Side-chain changes in an antibody Fv against a formylglycine-generating enzyme family protein

The target is a formylglycine-generating enzyme family protein from Actinomycetes, and the sequence used may represent a single domain. The site combines a helix, nonpolar at one end and acidic at the other, with neighbouring loops that present proline, tryptophan and several arginines.

Target sequence: MPVTGLALLEAAQLSAEMGGRLPTSAEWEWMASRGGHRRFPWGDTEPVPGTANLRGFGPCRATPVTAHPAGRTPEGLWDVGGNVWEWTTAPWRRDRIALLRGGSYHSLVQYACCAHANDVPGHLSSPGIGIRPVRLVGGVA

Starting Fv: VH: QVQLVQSGAEVKKPGASVKVSCKAFGYTFTILWIHWVRQAPGQGLEWVGWINPKRGRTKYAQKFQGRVTMTRDTSISTAYMELSRLRSDDTAVYYCARNDFLGFVFSLGVWGQGTMVTVSS VL: DIQMTQSPSSVSASVGDRVTIACRASQDILLYLNWYQQRPGKAPQLLIYAADNLQSGVPSRFSGSGSGTDFTLTINSLQPEDFATYYCQQSNQFPWTFGGGTKLEIK

Computed backbone of the complex, before any changes:
Amino acid sequence: MPVTGLALLEAAQLSAEMGGRLPTSAEWEWMASRGGHRRFPWGDTEPVPGTANLRGFGPCRATPVTAHPAGRTPEGLWDVGGNVWEWTTAPWRRDRIALLRGGSYHSLVQYACCAHANDVPGHLSSPGIGIRPVRLVGGVA
Amino acid sequence: QVQLVQSGAEVKKPGASVKVSCKAFGYTFTILWIHWVRQAPGQGLEWVGWINPKRGRTKYAQKFQGRVTMTRDTSISTAYMELSRLRSDDTAVYYCARNDFLGFVFSLGVWGQGTMVTVSS
Amino acid sequence: DIQMTQSPSSVSASVGDRVTIACRASQDILLYLNWYQQRPGKAPQLLIYAADNLQSGVPSRFSGSGSGTDFTLTINSLQPEDFATYYCQQSNQFPWTFGGGTKLEIK
Repeated sequence: MPVTGLALLEAAQLSAEMGGRLPTSAEWEWMASRGGHRRFPWGDTEPVPGTANLRGFGPCRATPVTAHPAGRTPEGLWDVGGNVWEWTTAPWRRDRIALLRGGSYHSLVQYACCAHANDVPGHLSSPGIGIRPVRLVGGVA
Repeated sequence: QVQLVQSGAEVKKPGASVKVSCKAFGYTFTILWIHWVRQAPGQGLEWVGWINPKRGRTKYAQKFQGRVTMTRDTSISTAYMELSRLRSDDTAVYYCARNDFLGFVFSLGVWGQGTMVTVSS
Repeated sequence: DIQMTQSPSSVSASVGDRVTIACRASQDILLYLNWYQQRPGKAPQLLIYAADNLQSGVPSRFSGSGSGTDFTLTINSLQPEDFATYYCQQSNQFPWTFGGGTKLEIK
């Protein structure tokens, strides 16, 4: 099961305790799209039932992180699109709006696009919002 | 008003231990880490580690691993740093500082006044 | 560990001067760079966070710039209270590391 229910500050601190940090929105997007090469984390095709945990495709709740193998990136990352939103940061932005990426089990398909981001207040928390920390080892994400 | 107030100066002999306290005021103690940073006389700043007051989890700089213990008492909003097997090169001012999250970046936004620890024969 | 290199290590300047302090990281730290001011005998104080954002209460004569590995603190129109030591610090990854400091002295 994904870690969920954290507001941005808690998510950032937990990510650091795990040996990483929250990704920037740019880092997340690069991971999801491999530098813009695909529309969705799994490729350019529209999802079908079983691809990802999105509105109309799943049980209207978070699922175990191994539940959707067809939704993996070609690099083998699970649930980058769907299941739960993921916190990201934009340190160069001054408006203090955090960015959610990837979409959740409540989200329509377009919210799972690699380029899609939702601007939300940092105090927000829900069962549909989790984290995917980056691990910084010698400059490797 | 947000404030960190530290315990007073200490003089110790080599091989002893010291425990410095840091009492927090004006905010909810458990929501933000407390860092410890030291500064030898005439020298720069050196990060020692942090404690998460909510769960008591810690992270220490490798240099201090095995000699430092950070704890807290949430009932009195106080963090502690204990340094054991003191050496003369542990002589420094020890600061506590609150972890702030501003502009999506962690920083040390609130500092205690510092506690001088002198290790001498 | 990320090494932070400040230059110069000290600078003498007159009131009204423009002073620039450089900070270089040994690897890309994006915008995860903070600046602190430490007056003699006092605790450090946060001056600039996230490379270029002024902490509340910091005069506008202070500014920060840079990203990646190269960062700059600038003081426009130096004032008597600005004579202090300035430290950069990265918060990209643990251990957090500081630059060696730049001591600003009155000429």

All structures and binding outcomes here are predictions, with no experimental measurement behind them. Binder residues are marked HC (heavy chain) or LC (light chain), and unmarked residues belong to the target. Numbering runs sequentially along each chain.

The first candidate introduces LC Q55H and LC N92D into the starting Fv. LC Q55 has no stable contact with the target, and LC N92, in CDR-L3, only grazes R21 and L136. With both changes in place, the Fv is predicted to bind better and becomes the incumbent, the design on which further changes are made. LC D92 forms salt bridges with R21 and R135 and a backbone hydrogen bond to R135, while LC Y32 loses contact with P91. An acid between two arginines is the likelier source of the gain, since LC H55 makes no lasting contact, but the changes are not tested separately.

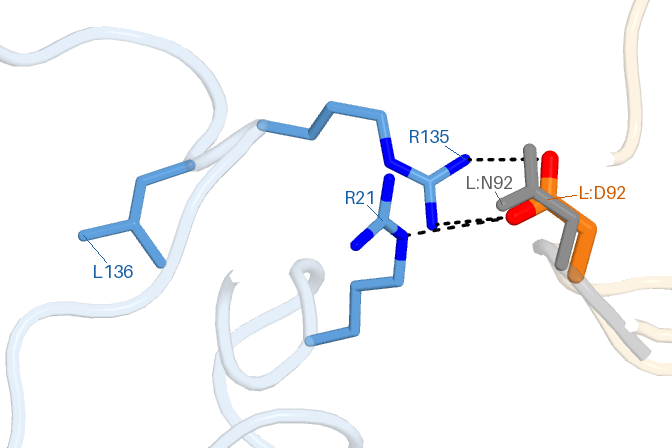
LC N92D is shown with the old side chain in gray, the new one in orange, and target R21, R135 and L136 in blue. In every panel, a dashed line is a polar contact in that particular model; the text goes by what most predictions agree on, which may be fewer bonds.

The next candidate carries HC F106W in CDR-H3, where the phenylalanine rests against A12 and Q13. Modelling places it above the incumbent, and the change is kept. The tryptophan retains both contacts and also reaches L9. Elsewhere, LC Y32, LC Q93 and LC F94 gain contacts with T24, R135 and A16, respectively. The broader packing probably outweighs the loss of hydrogen bonds from HC W33 to Q13 and E17 and from HC N99 to Q13.

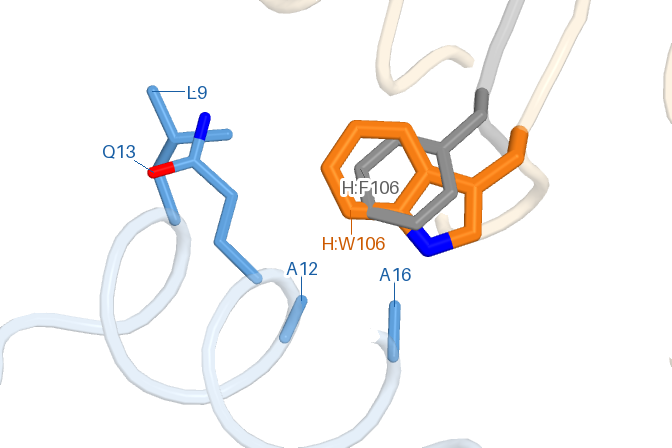
HC F106W is shown with target L9, A12, Q13 and A16.

HC N52H replaces a CDR-H2 asparagine that hydrogen-bonds to E17. The change appears detrimental to predicted binding and is dropped. The histidine merely brushes Q13 and E17, and HC R57 no longer lies against E17. The bulkier ring presumably cannot reproduce the geometry of the short amide's hydrogen bond.

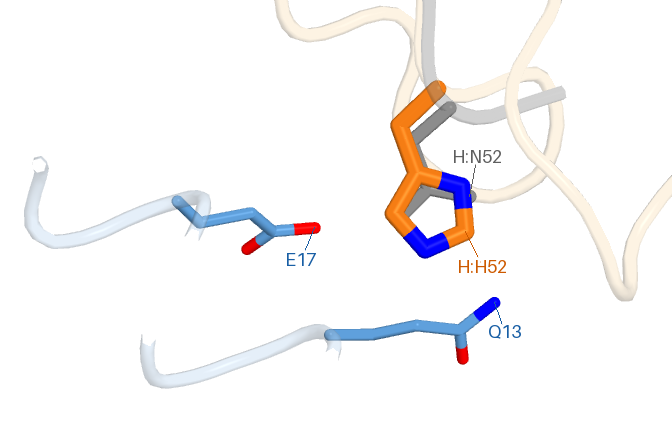
HC N52H is shown with target Q13 and E17.

HC G103D is then paired with LC Y32V. The CDR-H3 glycine has only marginal contact with P91, whereas the CDR-L1 tyrosine hydrogen-bonds to R21 and lies against R21 and T24. This variant is predicted to bind far worse and is discarded. HC D103 gains a salt bridge with R96, but LC V32 makes no stable contact and LC L31 loses P91. Removing the tyrosine is a plausible cause, although replacing a flexible glycine could also strain CDR-H3.

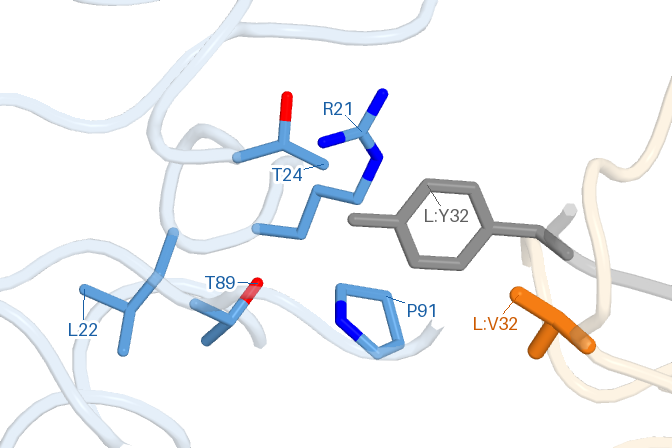
LC Y32V is shown with target R21, L22, T24, T89 and P91.

LC N53M alters a CDR-L2 residue that only skims R94 in the incumbent. With methionine in place, the Fv is expected to bind about the same, so the incumbent stands. The new side chain leans on R96, and LC D28 gains a backbone hydrogen bond to R135. These contacts seem to add little.

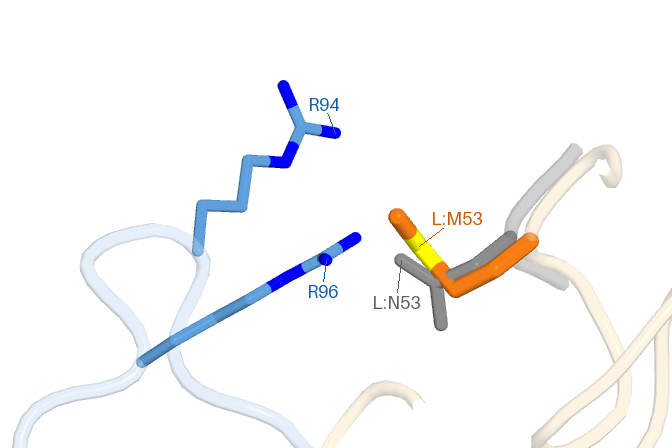
LC N53M is shown with target R94 and R96.

Another candidate combines HC F104G with the reversion HC W106F. HC F104 contacts L8, T89, A90, P91, R96, I97 and A98, and HC W106 covers L9, A12 and Q13. The computed ranking puts the pair level with the incumbent, which is retained. HC G104 only grazes T89 and I97, HC F106 falls short of L9, and HC V105 settles against P91. Since tryptophan outranks phenylalanine at HC 106 as a single change, the glycine may be compensating, perhaps by letting the loop rearrange.

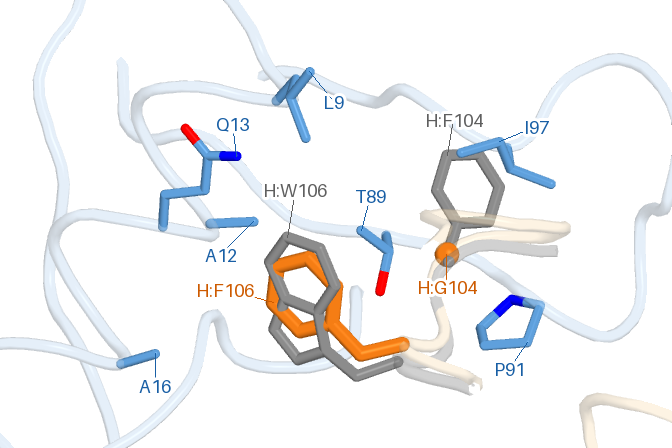
HC F104G and HC W106F are shown with target residues including L9, A12, Q13, T89, P91 and I97.

HC R57H replaces a CDR-H2 arginine that lies along E17 and forms a salt bridge with it. The change appears inconsequential for predicted binding and is not adopted. The histidine still packs against E17 and hydrogen-bonds to it, which suggests that a polar partner can substitute for the charge here.

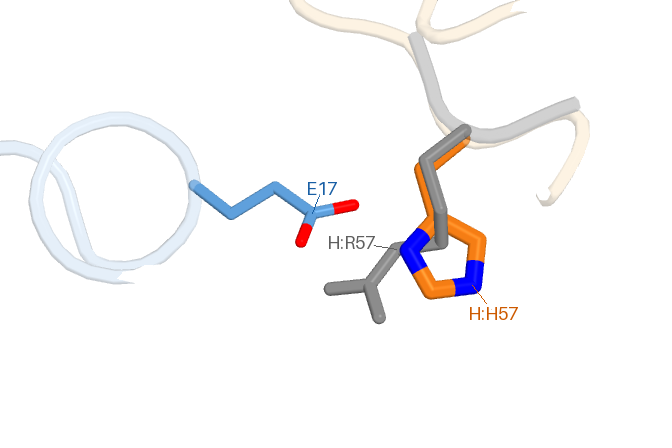
HC R57H is shown with target E17.

HC F101V and LC Y32W are made together. HC F101, in CDR-H3, covers L8, L9 and A12, and LC Y32 engages R21 and T24. The variant is predicted to bind far worse and is set aside. No reliable bound arrangement is obtained, so contacts cannot explain the result. Valine may be too small for the nonpolar patch, or tryptophan may fit poorly beside R21.

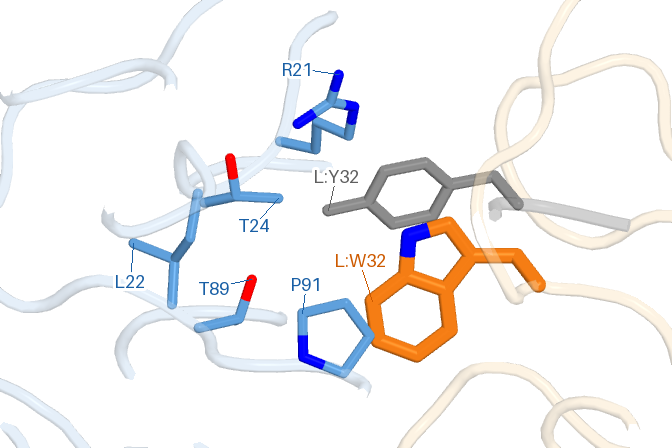
LC Y32W is shown with target R21, L22, T24, T89 and P91.

The following candidate joins HC N52Y to LC Q93E. The asparagine hydrogen-bonds to E17, and the CDR-L3 glutamine rests on R135. With these changes, the Fv is expected to bind worse, and neither is kept. LC E93 stays against R135 without forming a salt bridge, while HC Y52 hydrogen-bonds to Q13 in place of E17. HC L32, HC W33 and HC W50 lose their packing with L9, Q13 and E17, respectively. As with histidine, a ring at HC 52 may disturb the fit along the helix, though a cost from the glutamate cannot be excluded.

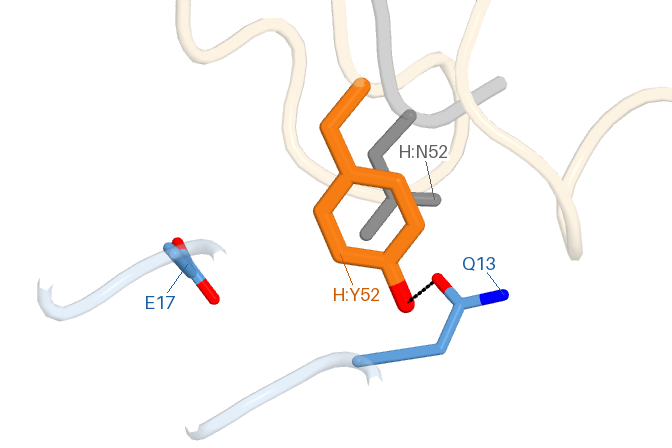
HC N52Y is shown with target Q13 and E17.

LC L31F changes a CDR-L1 leucine that sits against P91 and W92. Modelling ranks it alongside the incumbent, so the leucine stays. The phenylalanine keeps P91 and trades W92 for T24, apparently an even exchange of packing.

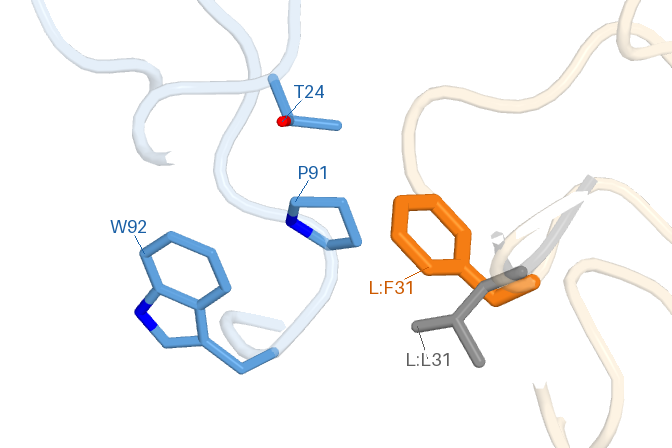
LC L31F is shown with target T24, P91 and W92.

HC W106Y replaces the tryptophan that spans L9, A12 and Q13. The change appears strongly detrimental to predicted binding and is rejected. The tyrosine touches A12 and hydrogen-bonds to the backbone of A12 and Q13, but no longer packs against L9 or Q13. Like phenylalanine, it covers less of the helix than tryptophan, and burying its hydroxyl may cost more than the new bonds repay.

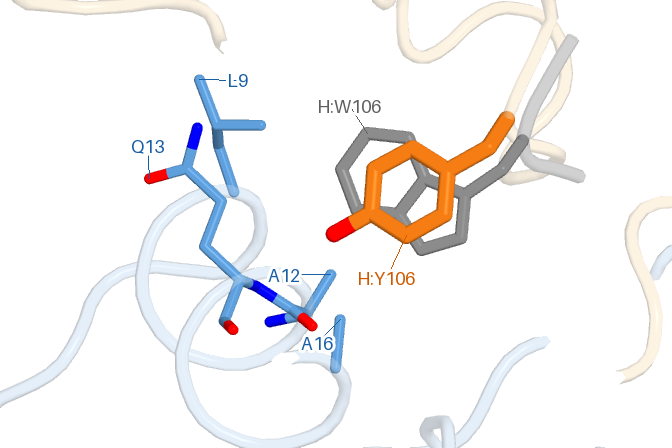
HC W106Y is shown with target L9, A12, Q13 and A16.

HC W50I is next combined with LC A50W. The CDR-H2 tryptophan lies against E17, and the CDR-L2 alanine has no persistent contact. This variant is predicted to bind worse, leaving the incumbent unchanged. HC I50 loses E17, and HC R57 stops packing against it. LC W50 and HC V105 reach P91, while LC L31 loses both P91 and W92. Thinner packing around E17, displacement of LC L31, or both could be responsible.

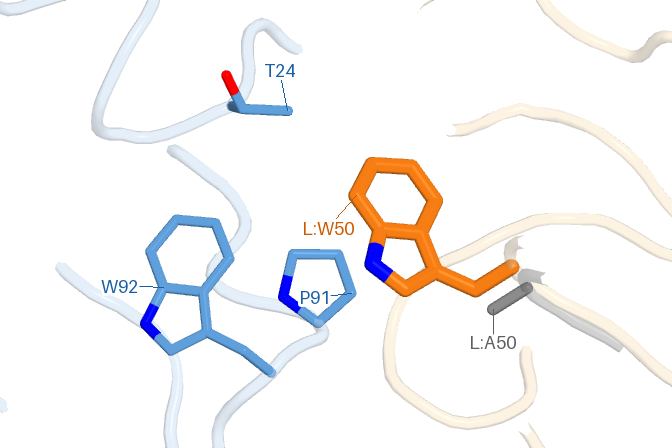
LC A50W is shown with target T24, P91 and W92.

A further candidate carries HC F101E and LC D92E. The phenylalanine covers L8, L9 and A12, and the aspartate bridges R21 and R135. With both glutamates in place, the Fv is expected to bind far worse, and the pair is dropped. The modelled complex is too uncertain for contacts to be assigned. A charge on the nonpolar patch is probably costly, and the longer acid at LC 92 may also sit poorly between the arginines.

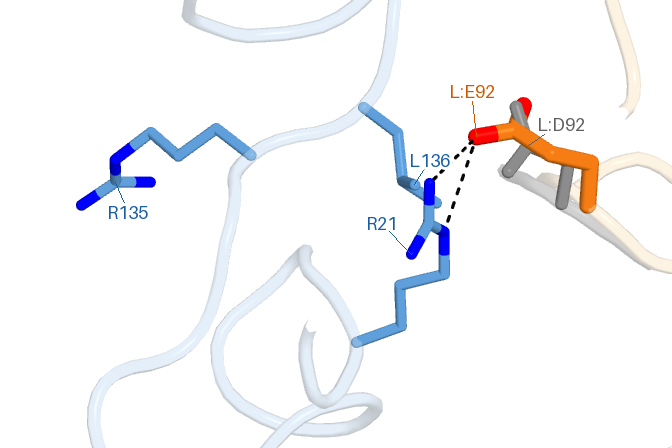
LC D92E is shown with target R21, R135 and L136.

HC W33F is then paired with HC F104G. HC W33, in CDR-H1, lies against Q13, A16 and E17, and HC F104 contacts L8, T89 to P91 and R96 to A98. The computed ranking places this candidate above the incumbent, and both changes are kept. HC F33 retains Q13 and E17 but not A16, while HC G104 gives up nearly all of the ring's contacts and HC V105 again meets P91. Both candidates with this glycine are consistent with a more favorable CDR-H3 conformation, but neither change is tested alone, and the contacts do not clearly explain the gain.

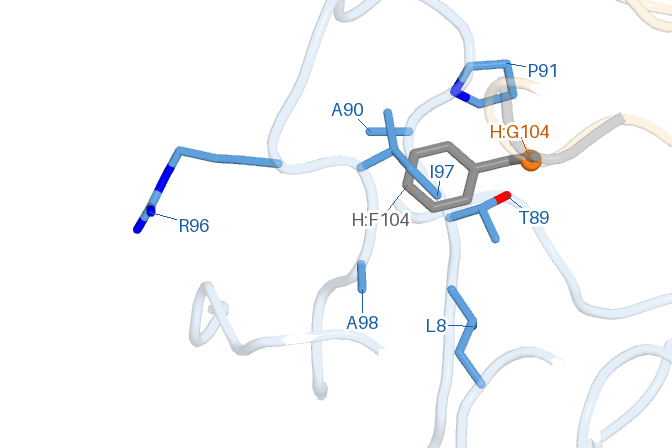
HC F104G is shown with target L8, T89, A90, P91, R96, I97 and A98.

This candidate is the best overall, carrying HC W33F, HC F104G, HC F106W, LC Q55H and LC N92D. It is predicted to bind far better than the starting Fv, and its interface is modelled with confidence.

Final Fv: VH: QVQLVQSGAEVKKPGASVKVSCKAFGYTFTILFIHWVRQAPGQGLEWVGWINPKRGRTKYAQKFQGRVTMTRDTSISTAYMELSRLRSDDTAVYYCARNDFLGGVWSLGVWGQGTMVTVSS VL: DIQMTQSPSSVSASVGDRVTIACRASQDILLYLNWYQQRPGKAPQLLIYAADNLHSGVPSRFSGSGSGTDFTLTINSLQPEDFATYYCQQSDQFPWTFGGGTKLEIK

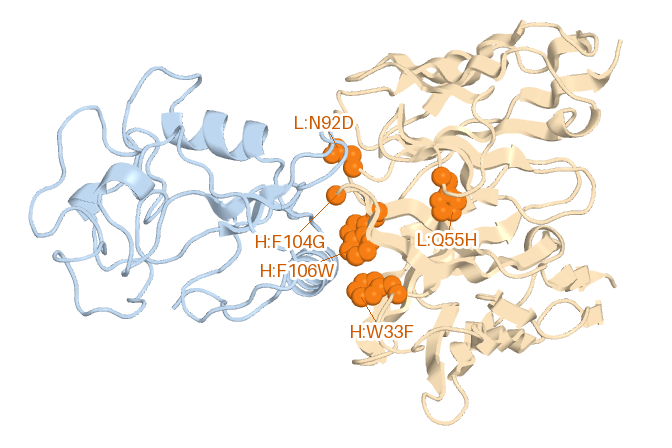
The final complex is shown with the target in pale blue, the binder in pale orange, and side chains that differ from the start as orange spheres.

Along the target helix, the predictions favor large, mostly nonpolar aromatics over L8, L9 and A12, with phenylalanine at HC 101 and tryptophan at HC 106. Around Q13 and E17 they favor aromatic packing from HC 33 and HC 50 and a compact hydrogen-bonding asparagine at HC 52, with HC R55 supplying a salt bridge. On the loops, they favor aspartate at LC 92 between R21 and R135, tyrosine at LC 32 against R21 and T24, and nonpolar contact with P91 from LC 31 and HC 105. HC 104 needs no large side chain despite the phenylalanine's extensive contacts, and HC 57, LC 31 and LC 53 each tolerate the substitution tried.

The clearest choices to avoid are tyrosine at HC 106 and histidine at HC 52. On the evidence of paired changes only, the predictions also disfavor valine or glutamate at HC 101, valine or tryptophan at LC 32, tyrosine at HC 52, and shrinking HC 50 while enlarging LC 50.